# A nanobody interface with a Tox-URI2 domain-containing protein

The starting design was a 121-residue nanobody (VHH) set against a Tox-URI2 domain-containing protein, possibly a single domain of it. Structures and changes in binding alike are a computational model's predictions, not observations.

Target sequence: MLRQRSKIRVSLDDKPAEGYSLRDSETGEVQKYGETTRGERRFGTQKRYSKKYMKENKVDYQKEATGTKKEMHEWQHQKIREYKKVNGRRPPKNKNDY

Starting nanobody: QVQLQESGGGLVQAGGSLRLSCAASRSISIFNEINWYRQPPGMQRELVATIERDGDIDYADSVKGRFTISRDRARNTVYLQMNSLKPEDTGVYYCNAELIDYPRRILDIYWGQGTQVTVSS

Here is the predicted structure of the unmutated complex.
């Protein structure tokens, strides 16, 4: 049976993604660790945050890792935990450990 | 079953305009995102524009300010308005839609057949 050429089925966990930080535009201090499927790799430039949002919140986006969505979710969790160990709290813009 | 069909391609002089259409066989509201890709001659397919279910829109830097993605839910159609066309915009333009089944953790990706856009200098 020939597969329909117009449809591709994959695991959501295997979708390409990247891990990033948002950093204070003035100091460079980490404000958030995140993961996204709308990063620089997919769109040529990052599309997770609007220019308006970044200006209003005075943050810059920095790509830090690449992998699958599952891997980047685990990466994000690890980075938040490491930050908490060093600083005694989560990054200011991370509302939980994910 | 989802089918996507592009139309509106053609030959146009540099500086001209074209509007591409992507007609879906089902409600376009079911998709997590709908995208336009293009494949220039001899090159890999590249993302051009995205519209998400909630209406968020993004563009590749190379087309920002010249191209506009939009949708008409009543007609189950997504559009790509292409203005100020350049020879480097030449390629096959594909409509693409993504549908996520979160409980099963499945991503279904649908592609149209493509429509040729040729921009002459």
């Amino acid at each position: 049976m020939l597969r329909q050429r117009s449809k591709i089925r994959v695991s959501l966990d295997d979708k390409p993604a990247e891990g990033y930080s948002l950093r204070d535009s003035e100091t460079g201090e980490v404000q958030k660790y995140g993961e996204t499927t709308r990063g620089e790799r997919r769109f040529g430039t990052q599309k997770r945050y609007s220019k308006k949002y970044m200006k209003e919140n005075k943050v810059d986006y920095q790509k830090e890792a690449t992998g699958t969505k599952k891997e980047m979710h685990e990466w994000q969790h690890q980075k938040i935990r490491e930050y908490k160990k060093v600083n005694g709290r989560r990054p200011p813009k991370n509302k939980n450990d994910y | 079953q989802v089918q996507l069909q592009e139309s509106g391609g053609g030959l146009v002089q540099a500086g001209g305009s074209l509007r591409l259409s992507c007609a879906a066989s089902r409600s376009i509201s079911i998709f997590n995102e709908i995208n336009w890709y293009r494949q220039p001659p001899g090159m890999q397919r590249e993302l051009v524009a995205t519209i998400e279910r909630d209406g968020d829109i993004d563009y590749a830097d190379s087309v920002k300010g010249r191209f506009t993605i939009s949708r008409d839910r009543a007609r189950n159609t997504v559009y790509l308005q292409m203005n100020s066309l350049k020879p480097e915009d030449t390629g096959v333009y594909y409509c693409n839609a993504e549908l996520i089944d979160y409980p099963r953790r499945i991503l279904d990706i649908y592609w149209g057949q493509g429509t040729q856009v040729t921009v002459s200098s």

Residues are numbered sequentially along each chain, not by an antibody scheme. The nanobody's CDR3 and adjoining framework ran alongside a target strand, with backbone hydrogen bonds from R105, L107, I109 and W111 to target L12, V10, I8 and S6, respectively. Binder D108 formed salt bridges with target K7 and R9. CDR2 and its neighbours covered another patch, comprising target R42 and F43 in a helix and R38, T45 and K47 in loops.

Each candidate was built on and compared with the reference, the best design up to that point. All substitutions were in the nanobody.

## CDR3 beside target V10 and L12

The first candidate combined D56R in CDR2 with L107F in CDR3, and predicted binding was essentially unchanged. D56 had only grazed target R38. The arginine lay against it, bringing like charges together, and hydrogen-bonded to the backbone of target K47. F107 kept the backbone bond to target V10 and extended its reach to S11 and L12, while binder Y102 and R105 lost their packing against L12. Gains and losses may have cancelled, and the starting design remained the reference.

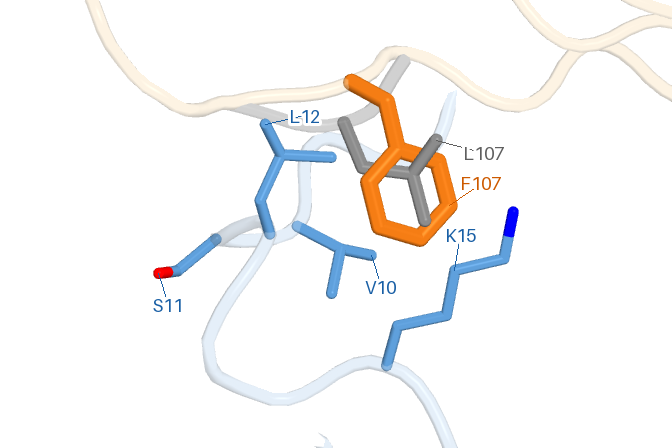
L107F beside target V10, S11, L12 and K15, with the old side chain in gray, the new in orange and target residues in blue. Only one of the repeated predictions is pictured each time, with dashes for its possible hydrogen bonds; the text follows the consensus of the predictions, so the two can differ.

The pair R105Q and L107G was expected to hurt binding and was not kept. R105 had formed a salt bridge with target D13, and L107 had rested against target V10 and K15. The model could not place this candidate reliably, so its contacts are unknown, but losing both the charge and the hydrophobic side chain plausibly loosened this end of the strand.

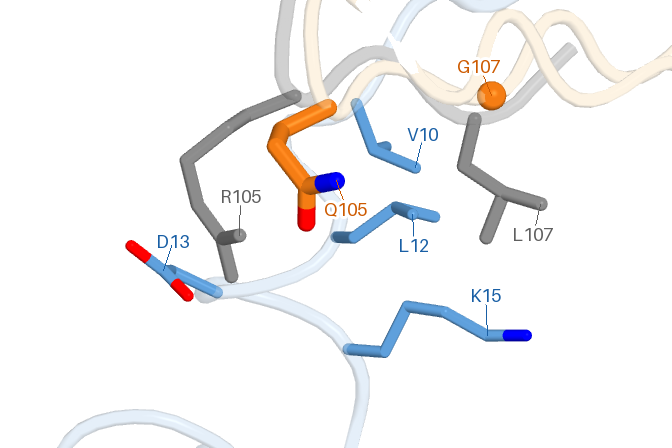
R105Q and L107G with target V10, L12, D13 and K15.

## Position 52 and the surface around target R38

With E52W alone, in CDR2, predicted affinity increased. The glutamate had made a salt bridge with target R38, whereas the tryptophan lay against R38, R42 and F43. A broad aromatic ring can cover both arginine side chains and a phenylalanine, which apparently outweighed the lost charge pair. This candidate became the reference.

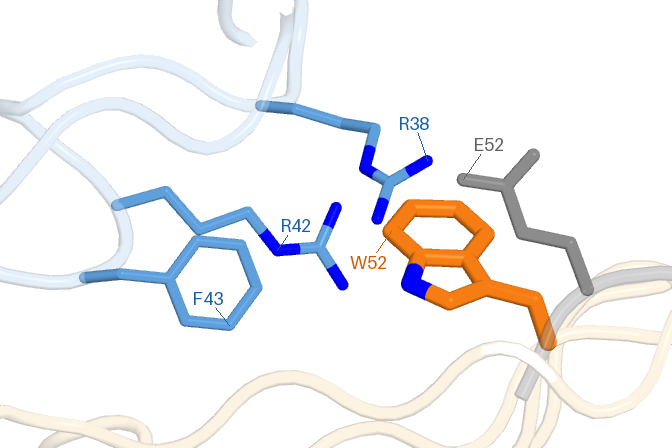
E52W with target R38, R42 and F43.

Combining W52H, R105K and L107V left predicted binding about level. H52 hydrogen-bonded to target R38 but no longer reached R42 or F43. K105 preserved the backbone bond to target L12 and the salt bridge with D13, though not the packing against L12, which V107 now touched. Elsewhere, binder E33 lost a salt bridge with target K15, and binder T50 a hydrogen bond to target R42. These related side chains seemed tolerable as a set, but the reference stayed.

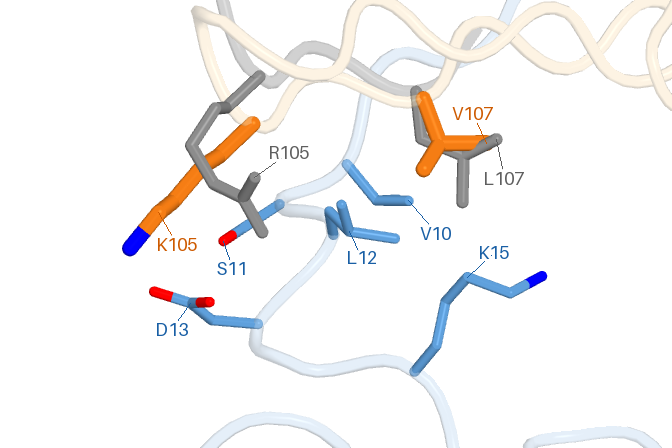
L107V and R105K with target V10, S11, L12, D13 and K15.

## Target K47 and the paired strands

D56W, Y59L and I109R together were predicted to boost binding greatly. In the reference, D56 had formed a salt bridge with target R38; W56 instead lay against target K47 and S50. Position 59 stayed marginal to target F43, and position 109 kept its backbone bond to target I8. Binder T50 gained contact with target R42, W52 reached K47, and D58 hydrogen-bonded to T45. A closer fit of CDR2 is a reasonable explanation, although no single substitution can be credited. All three were carried forward.

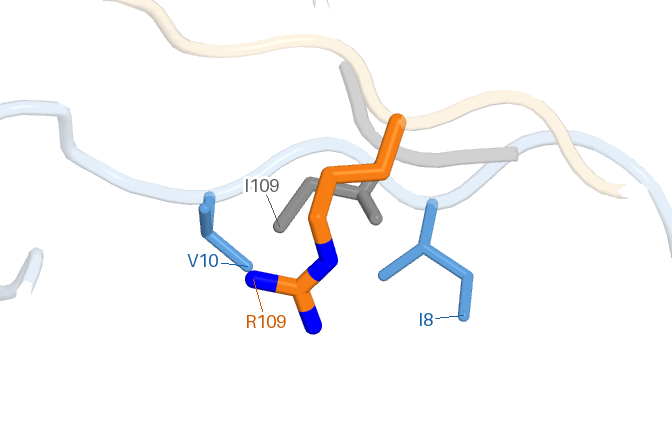
I109R with target I8 and V10.

For I106Y, D108R and R109N, predicted affinity decreased sharply, and no dependable binding geometry emerged. I106 had leaned on target R9, and R109 had paired with the backbone of target I8. D108R put a positive charge where aspartate had bridged target K7 and R9, making repulsion a likely contributor. The reference was retained.

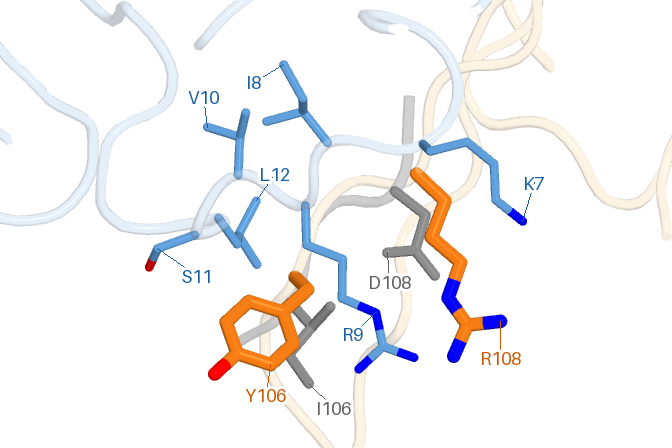
I106Y and D108R with target K7, I8, R9, V10, S11 and L12.

A candidate carrying D54G, D108G and Y110H showed strongly reduced predicted binding and was set aside. Its placement was uncertain, but the substitutions removed the carboxylates that had paired with target R38 (from D54) and with K7 and R9 (from D108). They also shrank the ring at 110 that had covered target K7. Both basic patches thus lost acidic partners at once.

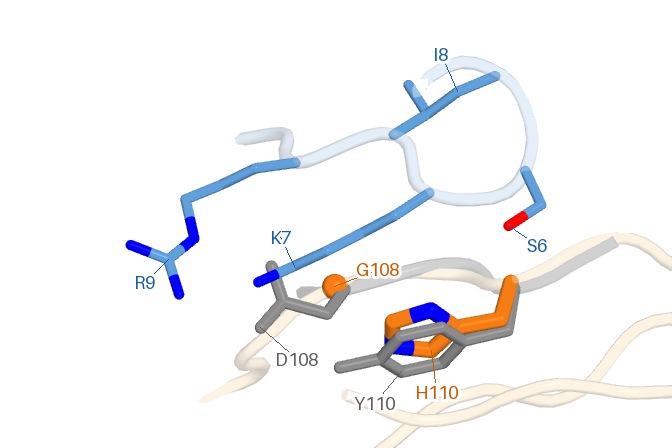
D108G and Y110H, laid onto the earlier design's pose, with target S6, K7, I8 and R9.

## Contacts with the target's helices and loops

T50W, R105F and L107W were expected to hurt binding severely. T50 had hydrogen-bonded to target R42 and sat against F43, R105 had paired with target D13, and L107 had fitted against target V10, L12 and K15. The model found no trustworthy arrangement for the aromatic replacements, which may have crowded the interface as well as removing polar interactions. None was kept.

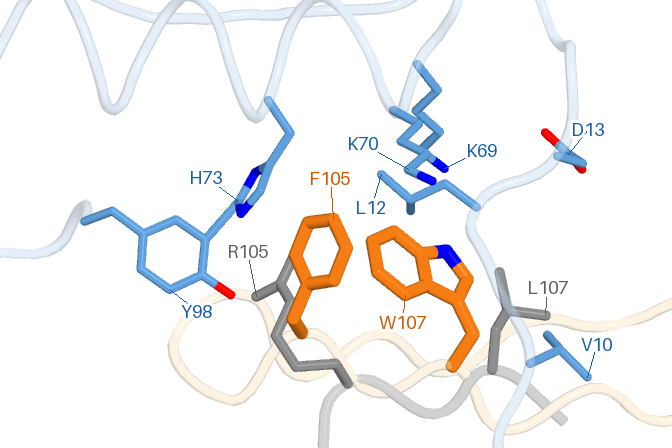
L107W and R105F with target V10, L12, D13, K69, K70, H73 and Y98.

Predicted binding was much reduced by D58R, D108E and R109L, and the reference again stood. D58 had hydrogen-bonded to target T45 and lain against F43 and K47, where an arginine could meet repulsion from the lysine. E108 retained the negative charge on a longer side chain, and L109 could in principle still pair through its backbone. With the complex poorly defined, their separate effects could not be resolved.

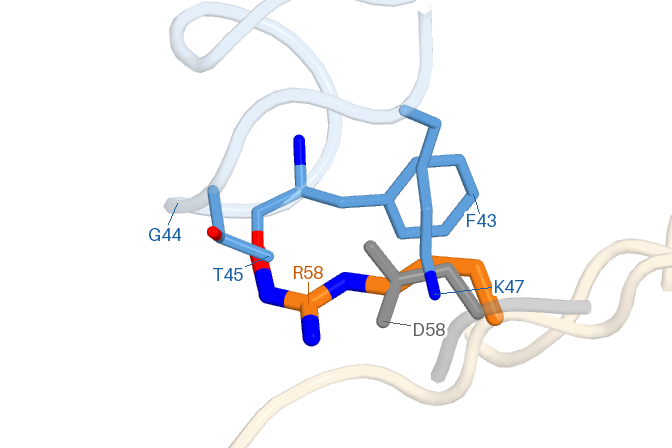
D58R with target F43, G44, T45 and K47.

## CDR3 opposite target K7, I8 and R9

On its own, D108Q was predicted to diminish binding markedly, leaving the nanobody without a well-defined position. Glutamine can hydrogen-bond but cannot reproduce the salt bridges to target K7 and R9. This suggests that the aspartate's charge, perhaps together with its short reach, anchored the strand. D108 was retained.

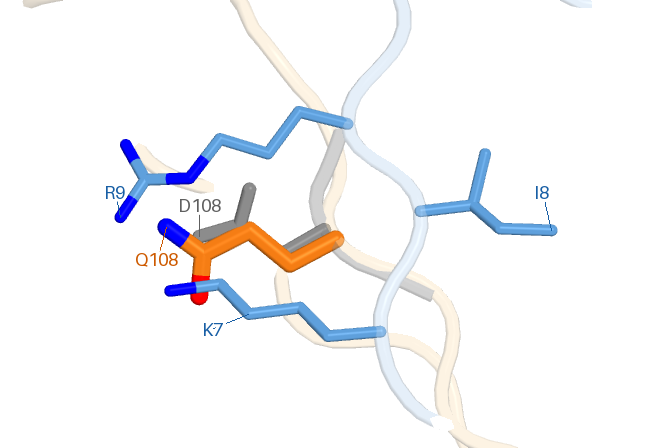
D108Q with target K7, I8 and R9.

The single substitution R109G lowered predicted affinity steeply and was not adopted. Isoleucine and arginine had both bonded to target I8 through the backbone, which glycine could also do, so the contacts alone do not explain why the model could no longer settle the complex. Glycine's flexibility and poor strand propensity may have destabilised the pairing.

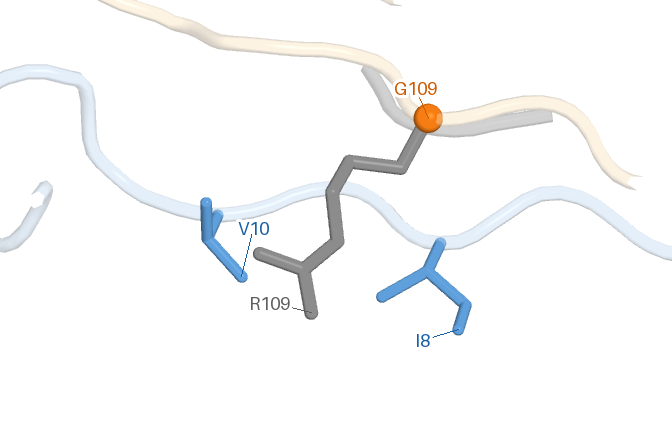
R109G with target I8 and V10.

## The surface around target R42 and F43

W52Y, L59S and Y110S were expected to hurt binding substantially, and the modelled placement was unreliable. W52 had covered target R38, R42 and K47, L59 had only brushed target F43, and Y110 had lain against target K7. Since histidine at 52 had been tolerated in another combination, the loss of the ring at 110 is a plausible cause, though it was not isolated. The reference stayed.

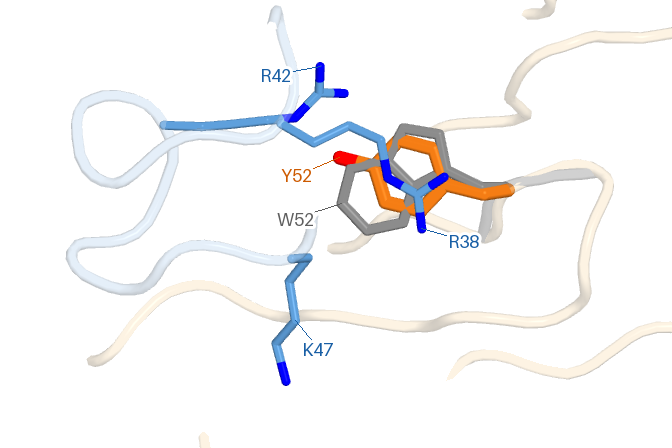
W52Y, laid onto the earlier design's pose, with target R38, R42 and K47.

With T50L alone, predicted affinity decreased greatly. Leucine could not make the threonine's hydrogen bond to target R42 and, despite its size, only skimmed R42 and F43. Binder N35 also lost its hydrogen bond to R42, W52 its contact with R42, and D58 its bond to target T45. New packing between binder R105 and target D13 did not compensate. The small hydroxyl-bearing residue apparently let this whole patch seat closely, and it was kept.

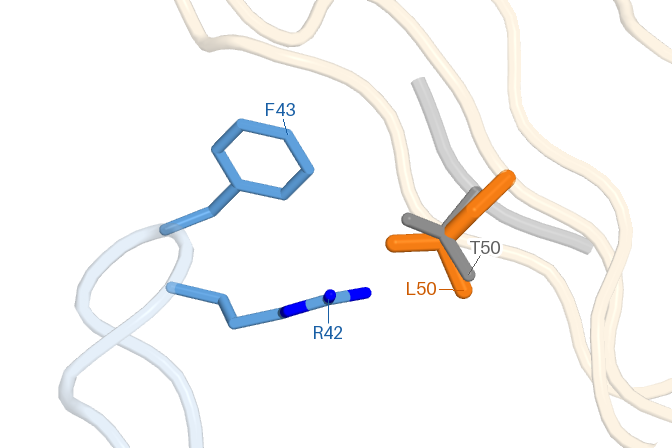
T50L with target R42 and F43.

T50Y with W56E reduced predicted binding and was not carried forward. Y50 still lay against target R42 and F43 but lacked the hydrogen bond. E56 gained a salt bridge with target K47 while giving up S50. Binder W52 lost contact with target R42 and K47, and D58 lost its bond to T45. As with leucine, a larger residue at 50 may have displaced its neighbours, though W56E could have contributed.

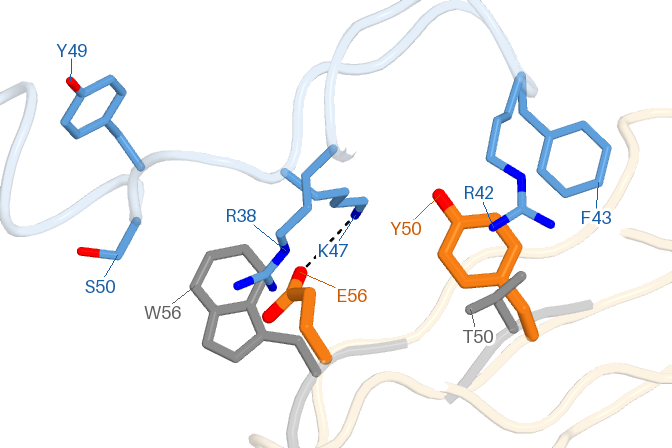
W56E and T50Y with target R38, R42, F43, K47, Y49 and S50.

## The margins of CDR2 and CDR3

I57T and L59G improved predicted binding. Before and after, position 57 was peripheral to target K47 and position 59 to target F43, so direct contacts do not account for the change. Binder K64 gained a hydrogen bond to the backbone of target F43, and R105 gained packing against target D13. Smaller side chains may have allowed a subtle repositioning. The pair entered the reference.

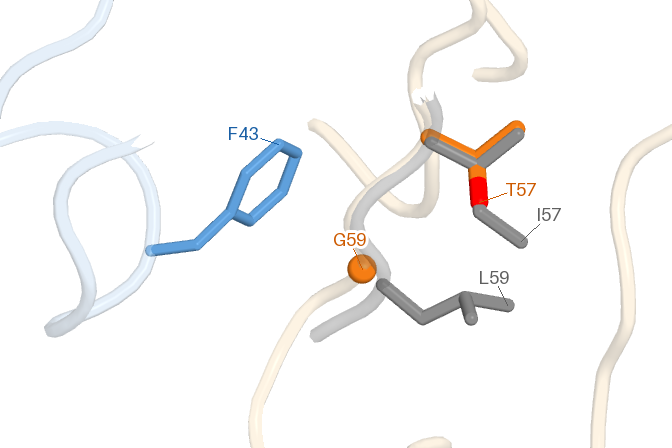
I57T and L59G with target F43.

D54W and R105Y were predicted to diminish binding heavily, with no reliable complex obtained. D54 had formed a salt bridge with target R38, and R105 one with target D13. Neutral aromatic rings could replace neither, which probably weakened both regions of the interface. The reference was retained.

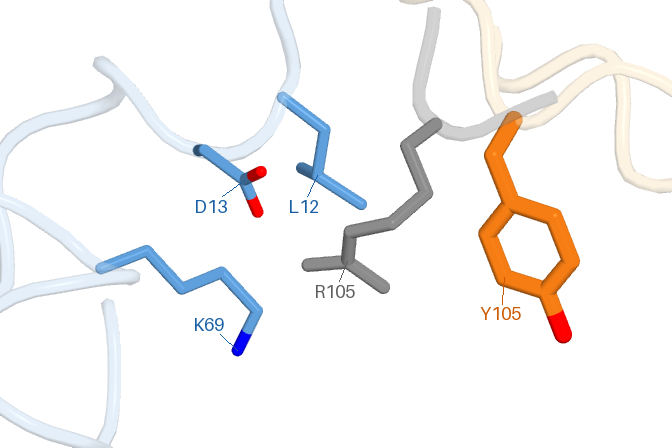
R105Y, laid onto the earlier design's pose, with target L12, D13 and K69.

## What the target asks of a binder

The best design overall carried E52W, D56W, I57T, Y59G and I109R. Its interface was modelled with confidence, and its predicted binding was greatly improved over the start.

Final nanobody: QVQLQESGGGLVQAGGSLRLSCAASRSISIFNEINWYRQPPGMQRELVATIWRDGWTDGADSVKGRFTISRDRARNTVYLQMNSLKPEDTGVYYCNAELIDYPRRILDRYWGQGTQVTVSS

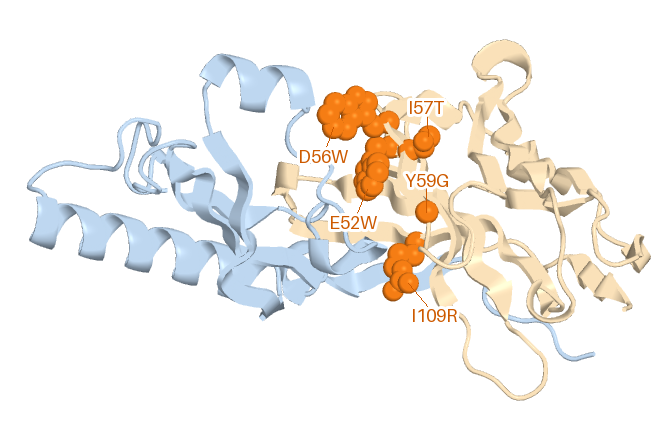
The whole final complex, with the target in pale blue, the binder in pale orange and side chains that differ from the start as orange spheres.

The predictions favor a CDR3 that pairs with the target backbone from S6 to L12, with aspartate at binder position 108 facing target K7 and R9 and a residue other than glycine at 109. Less directly, they support a positive charge at 105 for target D13, a hydrophobic side chain at 107 beside target V10, and tyrosine at 110 against target K7.

In CDR2 they favor threonine at 50 for target R42 and F43, and a ring at 52, with tryptophan best supported, over target R38 and R42. On evidence from combined substitutions, they also favor tryptophan at 56 along target K47 to S50, small residues at 57 and 59, and the aspartates at 54 and 58 for target R38 and T45. The clearest changes to avoid are bulk at 50, loss of the charge at 108 and glycine at 109.